Target, integration host factor subunit alpha from Acidithiobacillus caldus: MTVTRKDLAYYLADTLGFTVTEARTIVDRFFDQIRQTLAQGEEVKLSGFGNFVLRDKRARPGRNPKTKVPVEITARRVVTFHASQSLKGHCNPPPPPAEEVPPVPVQSHRSR

Starting binder, an 88-residue miniprotein: PSEEEIESEARVERLAMLMLGLFVKERLPPDILIEYGGKEYSKEELREEVQEALKEVSEEEYRGSMEMLVMIMMALPEIREMIMSRIQ

The two are predicted to dock like this:
């Protein structure tokens, strides 16, 4: 299965009534906002999904994991994605019923 | 882990891979790396991992993933306004 932004744009057009042109604009704007925010040095937080962070990682000593030979890990730009706990909740069953809620306010002084 | 937890984690992984696959297409410098799950990917490596991760995804799950991606897009206020003002 080939993943394309076009599929997302067609979903918006077909399901939510946008024109294809409007849908493509929305999709492009979404990913451009992520890219632009990261370029400014800020984290992109997508509530219910996860977050993106851009980091400039410095060159440093490392090892080839296959051969164990020392090599230099070059300086690089890395976008890190972390999935949120909320995303995991969307894929899990609903929370249990609230029958374990604490009882009604204390009535202990009613006796007597 | 339970069977339910394993399947739930697999769905999370597939949705994350789907978003990452869309994120890297044509918009990033060619030398940027993507880190996910403790591994750094080139764009080409990530595209291959995304294709493999979604290889056996049903059409129903893929369509459901599109719906979830739209909800996620609305986490950005400008995008939410673009979507909601045209619907409502």
């Amino acid at each position: 299965m080939t993943v394309t932004r076009k599929d997302l744009a067609y979903y918006l057009a077909d399901t939510l009534g946008f024109t294809v042109t409007e849908a493509r604009t929305i999709v492009d704007r979404f990913f451009d906002q992520i890219r632009q925010t990261l370029a400014q040095g800020e984290e992109v937080k997508l509530s219910g999904f996860g977050n993106f962070v851009l980091r400039d990682k410095r060159a440093r000593p490392g090892r080839n994991p296959k051969t164990k030979v020392p090599v230099e890990i070059t300086a690089r730009r890395v976008v890190t994605f972390h999935a949120s706990q909320s995303l995991k909740g969307h894929c899990n069953p609903p929370p249990p019923p609230a029958e374990e809620v604490p009882p009604v306010p204390v009535q202990s002084h009613r006796s007597r | 882990p339970s069977e339910e937890e394993i399947e739930s984690e697999a769905r999370v992984e597939r949705l994350a891979m789907l978003m990452l696959g869309l994120f890297v297409k044509e918009r990033l410098p060619p030398d940027i790396l993507i880190e996910y799950g403790g591994k750094e990917y080139s764009k080409e490596e990530l595209r291959e991992e995304v294709q493999e991760a979604l290889k056996e995804v049903s059409e129903e799950e893929y369509r459901g993933s599109m719906e979830m991606l739209v909800m996620i897009m609305m986490a950005l206020p400008e995008i939410r306004e673009m979507i909601m003002s045209r619907i409502q």

The site spans the target's N-terminal helices (including Leu8, Tyr11, Ile26, Phe30 and Phe31), its strands (Phe49, Phe52 and Arg76 to Phe81) and a later helix (Leu87 to Cys91). It is largely hydrophobic, with charged residues interspersed. The structures and effects described here are predictions from modelling, and none has been checked by experiment. Each step makes swaps in the binder and is compared with the working design, the best one up to that point.

## Step 1: positions 18 and 73

The swaps p.Leu18Ile and p.Met73Arg give a large predicted loss, and the starting binder remains the working design. Originally, Leu18 in binder helix 1 rests on target Val3, and Met73 in helix 3 sits among target Leu8, Ile26, Val27 and Phe30. The variant cannot be placed reliably on the target. A charge in that hydrophobic pocket is a plausible cause, although the swaps are not tested separately.

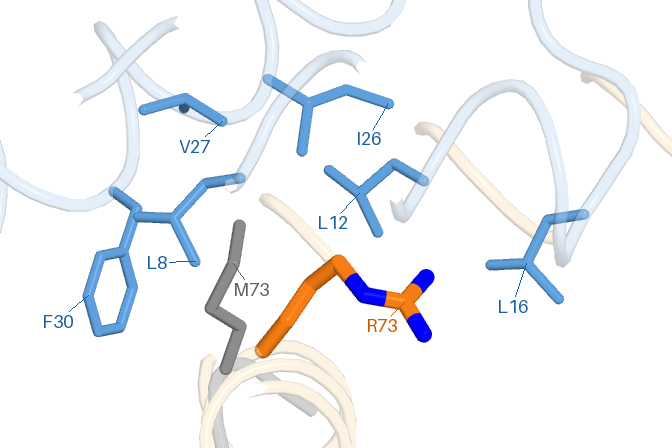
The p.Met73Arg swap, old side chain gray and new orange, with target Leu8, Ile26, Val27 and Phe30 in blue. Here and below, any dashes link polar atoms that lie close in one sampled model; the text counts only contacts that most of the models share.

## Step 2: positions 27 and 78

With p.Arg27Asp and p.Glu78Lys, predicted binding is essentially unchanged, and the pair is not adopted. In binder helix 1, Arg27 pairs with target Asp32 but lies near target Arg35; Asp27 pairs with Arg35 instead. In helix 4, Lys78 gives up the glutamate's salt bridge to target Arg29 and hydrogen bond to Gln33. These polar contacts may contribute little, or the changes may cancel.

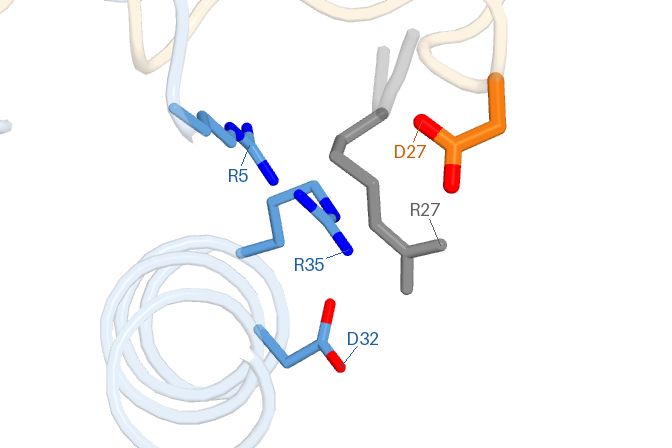
The p.Arg27Asp swap beside target Arg5, Asp32 and Arg35.

## Step 3: positions 32 and 83

Predicted binding is weaker with p.Ile32Ala and p.Ile83Val, so both are dropped. Ile32, in a binder loop, lies against target Arg77 and Val79, whereas alanine only grazes Arg77. In helix 4, Val83 retains the contacts with target Phe18 and Ile26. Both swaps remove nonpolar surface, most visibly at position 32.

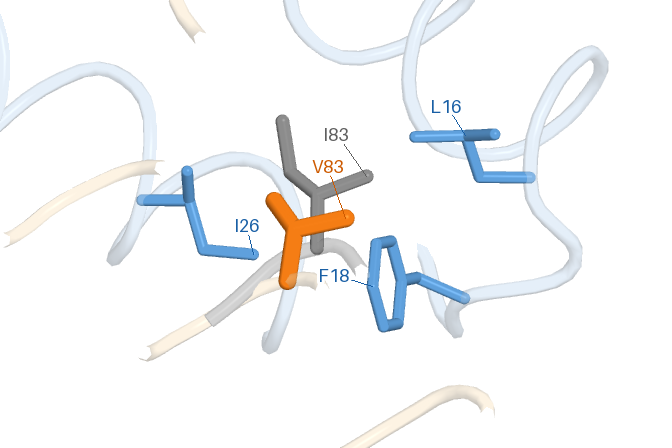
The p.Ile83Val swap with target Leu16, Phe18 and Ile26.

## Step 4: positions 54 and 78

Together, p.Leu54Asn and p.Glu78Gly are predicted to destabilize the complex and are set aside. Position 54, in binder helix 2, hardly reaches the target's N-terminus with either residue. Gly78 loses target Arg29 and Gln33, but step 2 largely does so too without a net cost. Contacts therefore explain little here; glycine and asparagine may instead weaken the binder's helices.

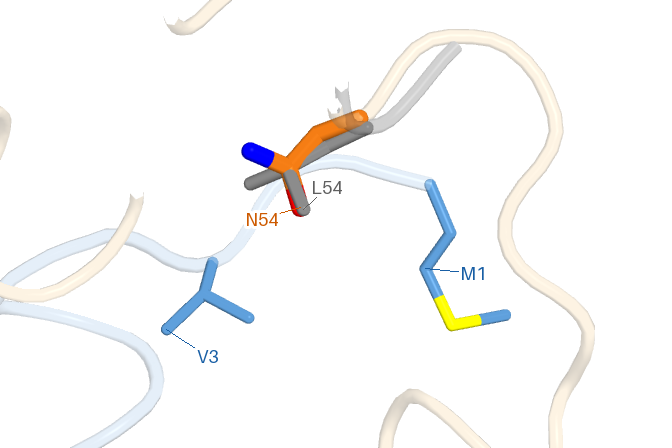
The p.Leu54Asn swap near target Met1 and Val3.

## Step 5: positions 12 and 86

The pair p.Val12Asn and p.Arg86Glu leaves predicted binding about level and is not kept. Asn12 in binder helix 1 loses the valine's packing against target Leu87, Lys88 and Cys91. Glu86 in helix 4 still touches target Phe18, but faces Glu22 with a like charge where arginine forms a salt bridge. Neither lost interaction appears essential.

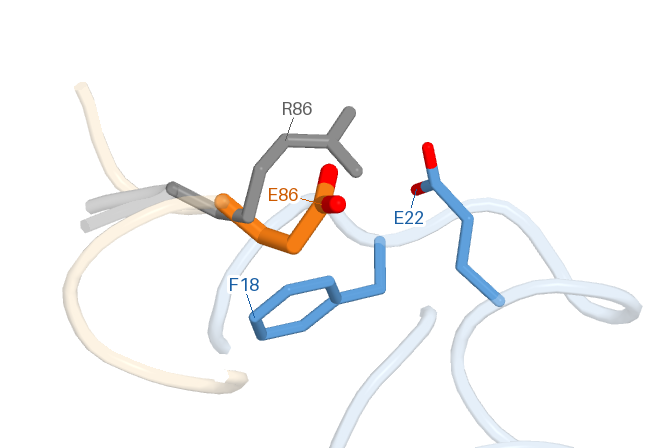
The p.Arg86Glu swap with target Phe18 and Glu22.

## Step 6: positions 6 and 68

Combining p.Ile6Leu and p.Met68Phe yields a predicted gain, and both enter the working design. Position 6 in binder helix 1 has no lasting target contact before or after. In helix 3, Met68 reaches only target His90, while Phe68 also meets Phe49 and Leu87. An aromatic ring bridging this largely nonpolar patch is the likelier explanation, though its effect is not isolated.

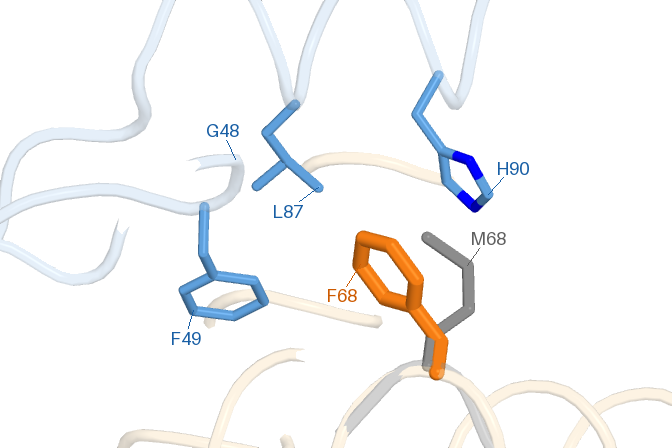
The p.Met68Phe swap among target Phe49, Leu87 and His90.

## Step 7: positions 78 and 82

After p.Glu78Tyr and p.Met82Leu, predicted binding is much the same, so the working design stands. Both sit in binder helix 4. Tyr78 replaces the salt bridge to target Arg29 with a hydrogen bond and still packs against it. Leu82 keeps target Ile26 but loses Arg29. This region seems to accept helix-compatible substitutes of similar or greater size.

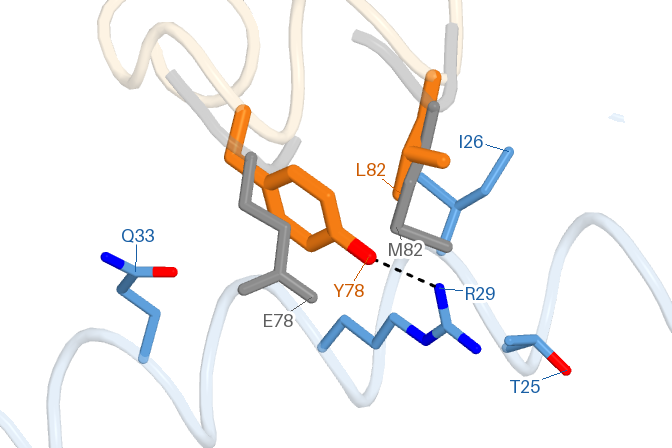
The p.Glu78Tyr and p.Met82Leu swaps with target Ile26, Arg29 and Gln33.

## Step 8: positions 15 and 19

Introducing p.Leu15Phe and p.Met19Phe is computed to be unfavorable, and neither is retained. In binder helix 1, Phe15 packs against target Phe49, Leu87 and Cys91, which leucine only brushes. Phe19 adds target Leu46 and Phe52 to the methionine's Phe30, Phe31 and Phe49. However, binder Phe23 loses target Phe52 and binder Phe68 loses target Phe49, suggesting that the new rings displace existing ones.

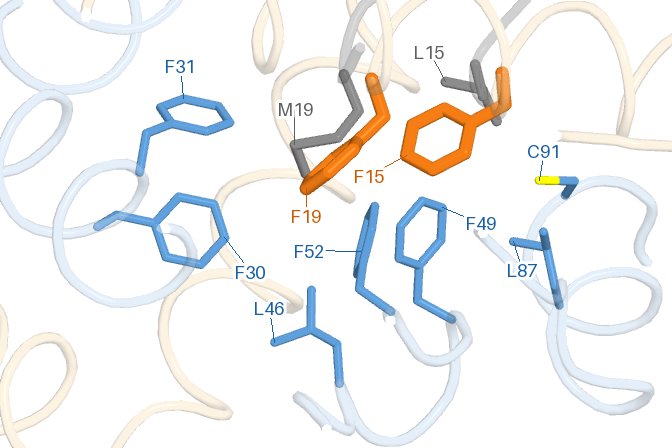
The p.Leu15Phe and p.Met19Phe swaps with target Phe30, Phe31, Phe49, Phe52 and Leu87.

## Step 9: positions 26 and 79

Predicted binding is sharply reduced by p.Glu26Met and p.Ile79Lys, which are discarded. Met26 in binder helix 1 touches target Phe31 and Arg35 but cannot reproduce the glutamate's salt bridges to Arg5 and Arg35. In helix 4, Ile79 packs against target Arg29 and Phe30, whereas Lys79 makes no stable contact, perhaps because its charge suits neither. Either swap could account for the loss.

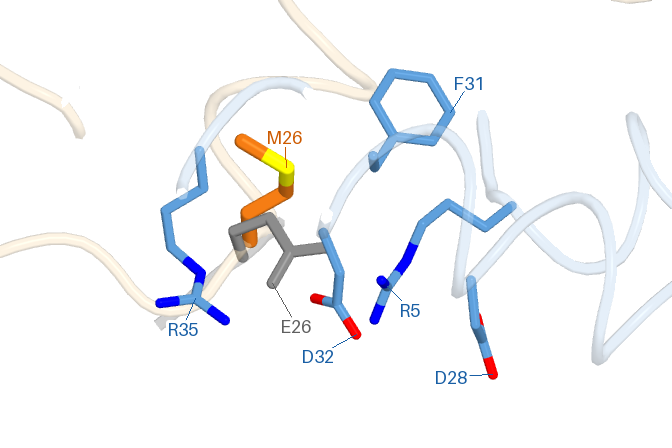
The p.Glu26Met swap with target Arg5, Phe31, Asp32 and Arg35.

## Step 10: positions 19 and 66

A predicted loss follows p.Met19Ile and p.Met66Tyr, and the working design is left as it is. Ile19 in binder helix 1 keeps target Phe49 but no longer reaches Phe30 or Phe31. Tyr66 in helix 3 adds target Val3, Asp7 and a hydrogen bond to the Thr4 backbone to the methionine's Leu8 and Tyr11. These additions may not compensate for poorer packing at position 19.

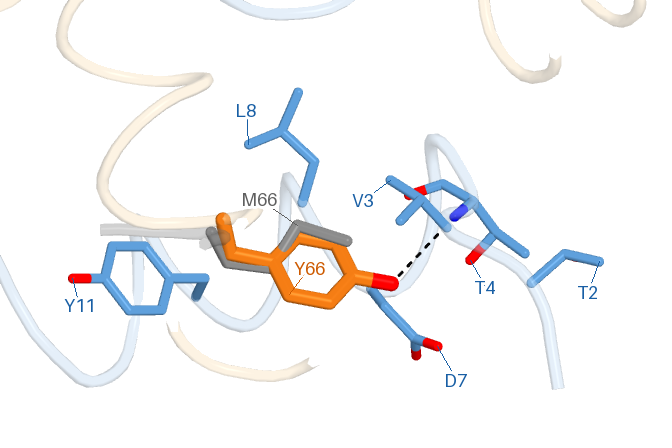
The p.Met66Tyr swap with target Val3, Thr4, Asp7, Leu8 and Tyr11.

## Step 11: positions 22 and 23

With p.Leu22Ile and p.Phe23Ser, predicted binding is weaker, and the swaps go no further. In binder helix 1, Leu22 covers target Val3, Thr4, Arg5 and Phe31, while isoleucine just skims Thr4. Ser23 keeps Phe31 and a backbone hydrogen bond to target Arg5, but loses the ring's contacts with Ile34, Phe52 and Val79. The binder shifts, consistent with the loss of a hydrophobic anchor.

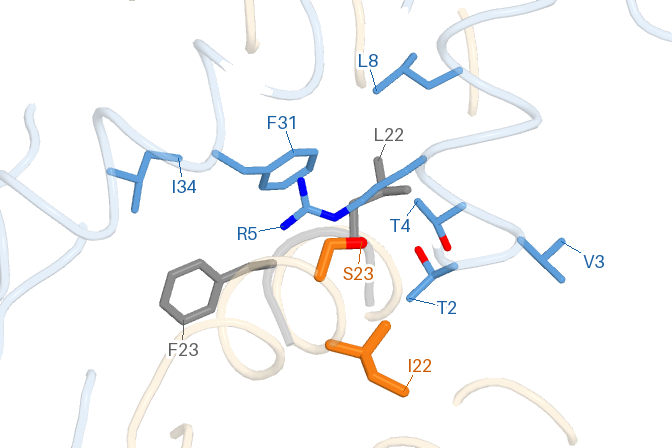
The p.Leu22Ile and p.Phe23Ser swaps with target Val3, Thr4, Arg5, Phe31 and Ile34.

## Step 12: positions 22 and 23

The swaps p.Leu22Phe and p.Phe23Met are predicted to destabilize the complex strongly and are rejected. Binder Phe22 meets the same target residues as leucine, but Met23 loses target Ile34 and Val79, and neither position keeps its backbone hydrogen bond to target Arg5. Both residues remain hydrophobic, so shape probably matters along this part of helix 1.

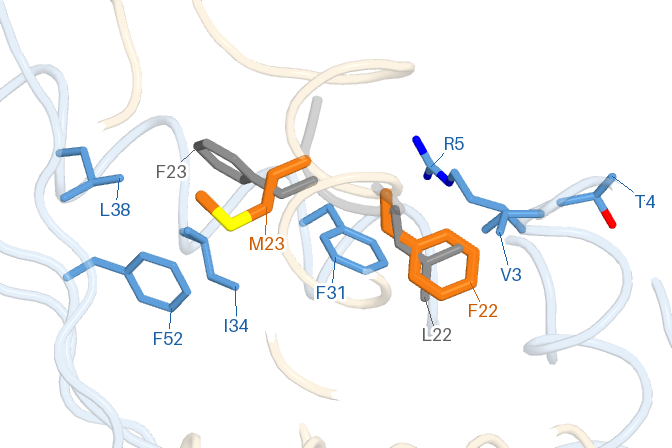
The p.Leu22Phe and p.Phe23Met swaps with target Arg5, Phe31, Ile34 and Phe52.

## Step 13: positions 57 and 70

Predicted binding is reduced with p.Val57Met and p.Val70Phe, so neither is carried forward. Position 57, in a binder loop, loses only a marginal contact with target Met1. Phe70 in helix 3 adds target Leu16 to the valine's Tyr11 and Leu12, but binder Arg63 and Met66 both lose Tyr11. The ring may be too bulky for close packing between these helices.

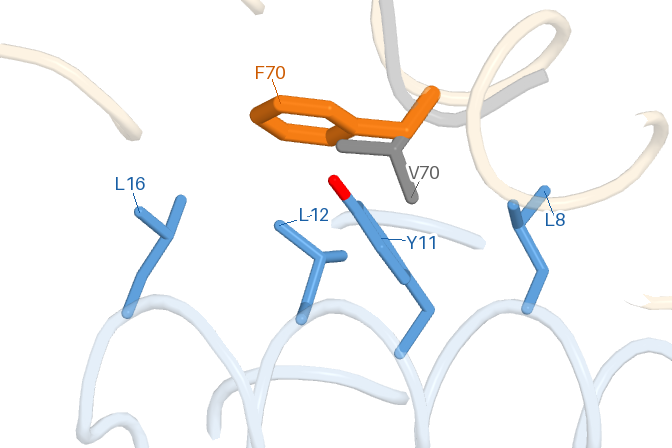
The p.Val70Phe swap with target Tyr11, Leu12 and Leu16.

## Step 14: positions 11 and 73

Pairing p.Arg11His with p.Met73Arg produces a large predicted loss, and both are dropped. His11 in binder helix 1 loses the arginine's packing and hydrogen bond with target Cys91. Arg73 leaves the pocket of target Leu8, Ile26, Val27 and Phe30 to rest on Leu12, and the binder moves. Its recurrence from step 1, with a different partner, suggests that this pocket excludes charge.

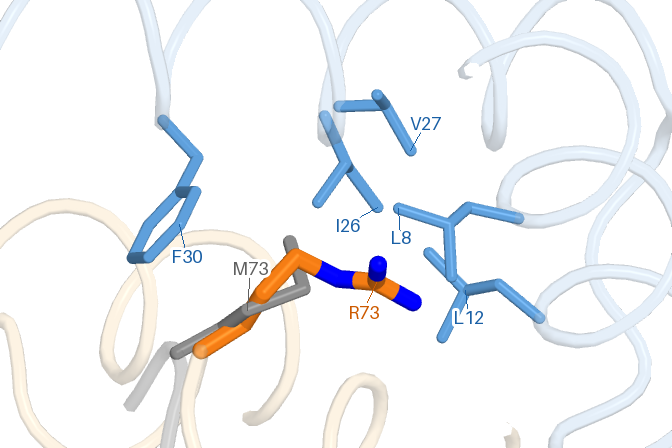
The p.Met73Arg swap with target Leu8, Leu12, Ile26, Val27 and Phe30.

## Step 15: positions 35 and 68

The combination of p.Glu35Gln and p.Phe68Thr is computed to be highly unfavorable and is not adopted. Gln35, in the binder's first strand, loses the salt bridge to target Lys57 but preserves backbone hydrogen bonds with Val79 and Phe81. Thr68 gives up target Phe49 and Leu87 and scarcely reaches His90. Emptying that patch plausibly costs more than removing the charge.

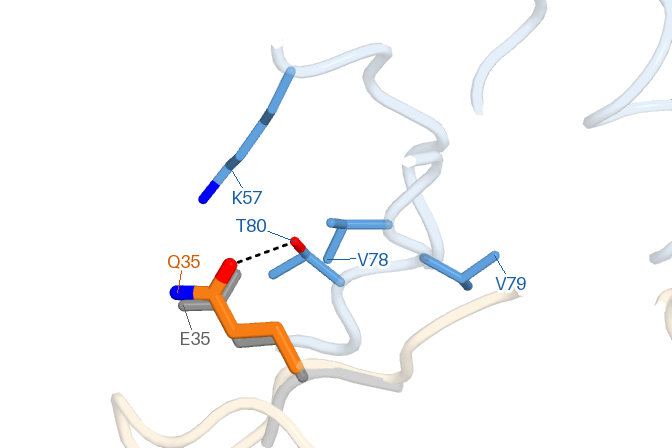
The p.Glu35Gln swap with target Lys57, Val79 and Thr80.

## Step 16: positions 35 and 40

No clear change in predicted binding results from p.Glu35Ala and p.Glu40Asp, and the working design stays. Binder Ala35 loses the salt bridge to target Lys57 and the hydrogen bond to Thr80, yet keeps its backbone pairing. Asp40, in the second strand, retains target Lys57 but loses Arg76 and Val78. Although the binder repositions, the result suggests that this strand relies mainly on backbone hydrogen bonds, pointing to Thr68 as the greater cost in step 15.

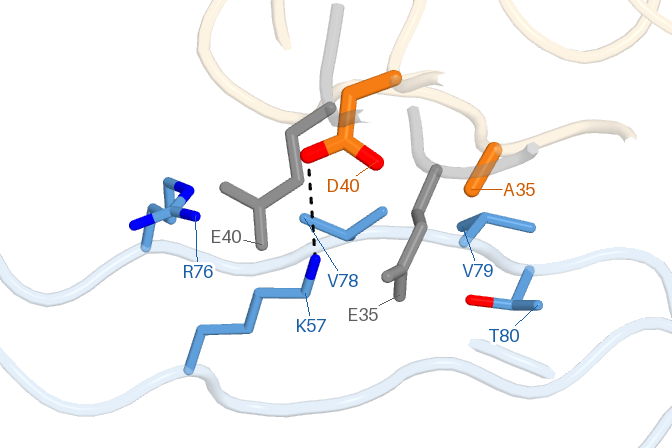
The p.Glu35Ala and p.Glu40Asp swaps with target Lys57, Arg76, Val78 and Thr80.

## Step 17: positions 68 and 82

Predicted binding is weaker after p.Phe68Gln and p.Met82Val, which are set aside. Binder Gln68 holds none of the ring's contacts with target Phe49, Leu87 and His90, and the shorter Val82 only grazes target Ile26 and Arg29. Both thin the packing, and a polar residue at position 68 again accompanies a loss.

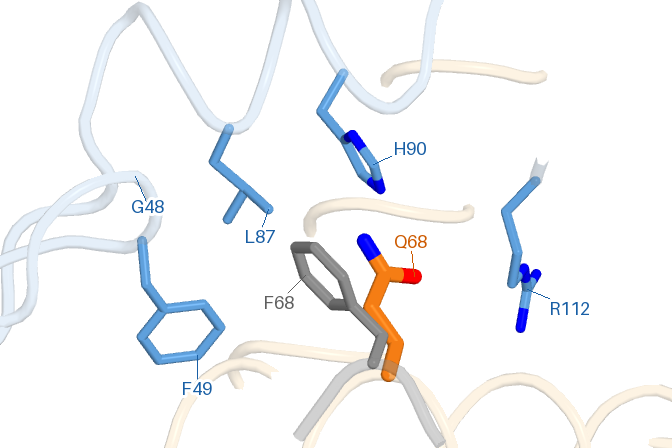
The p.Phe68Gln swap with target Phe49, Leu87 and His90.

## Step 18: positions 21 and 78

With p.Gly21Phe and p.Glu78Lys, predicted binding is improved, and both join the working design. Gly21 in binder helix 1 has no stable target contact, whereas Phe21 packs against target Phe52 and Phe81. Lys78 loses target Arg29 and only brushes Gln33. The binder resettles, with its Met17 reaching target Phe81 and Leu87, and its Phe23 now covering target Val3, Thr4, Arg5 and Phe31. Since Lys78 brings no net gain in step 2, the new ring is the more probable contributor, perhaps also by firming the helix.

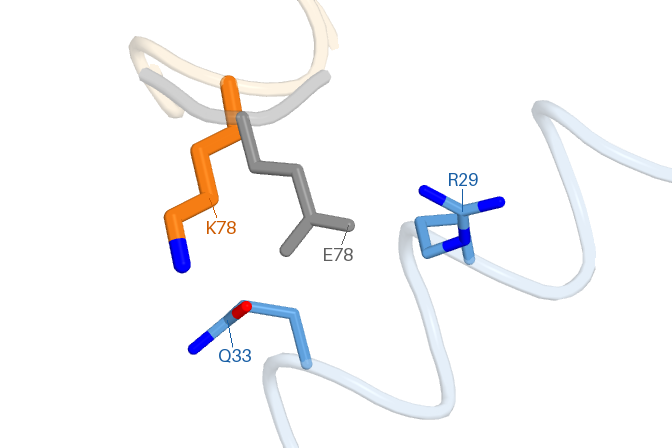
The p.Glu78Lys swap near target Arg29 and Gln33.

## Step 19: positions 32 and 75

The swaps p.Ile32Tyr and p.Ala75Ile lead to a predicted loss and are not kept. In the binder loop, Tyr32 still packs against target Leu54 and Arg77 and gains a hydrogen bond to Arg77, but loses Val78. Ile75 in helix 3 adds target Ser47 to the alanine's Leu46 and Phe49. The contacts do not clearly explain the result, though crowding is possible.

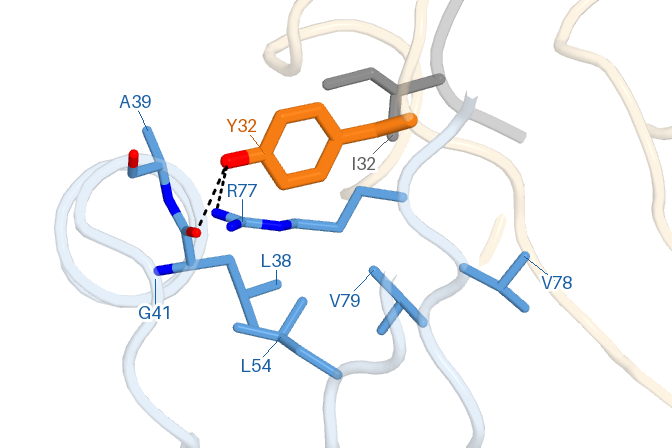
The p.Ile32Tyr swap with target Leu54, Arg77, Val78 and Val79.

## The final design

The best design is that of step 18, carrying p.Ile6Leu, p.Gly21Phe, p.Met68Phe and p.Glu78Lys. Its interface is modelled with confidence, and its predicted binding is much stronger than that of the starting binder.

Final binder sequence: PSEEELESEARVERLAMLMLFLFVKERLPPDILIEYGGKEYSKEELREEVQEALKEVSEEEYRGSMEFLVMIMMALPKIREMIMSRIQ

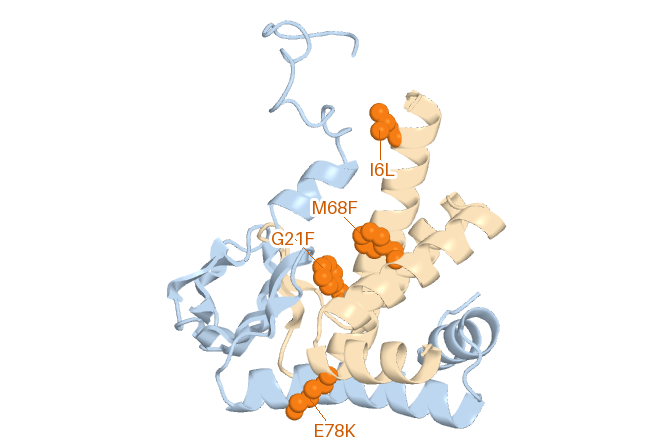
The final complex, target pale blue and binder pale orange, with side chains that differ from the start as orange spheres.

## What the predictions favor

Because the swaps come in pairs, preferences at single positions are inferences. The predictions favor aromatic rings on uncovered hydrophobic surface: binder Phe21 against target Phe52 and Phe81, and binder Phe68 against target Phe49 and Leu87. They also favor keeping binder Met73 in the pocket of target Leu8, Ile26, Val27 and Phe30, along with the binder's nonpolar Met19, Leu22, Phe23, Ile32 and Ile79.

Backbone pairing of the binder's first strand with target Val79 and Phe81 appears more important than the charge at binder position 35. Charge is also negotiable at binder positions 27, 78 and 86, while Glu26, facing target Arg5, is safer retained.

The predictions disfavor charged residues at binder positions 73 and 79, polar residues at 68, and extra bulk where packing is already established, as at 15, 19, 70 and possibly 75. A larger side chain seems to help when it fills vacant surface, and to hinder when it pushes its neighbors off the target.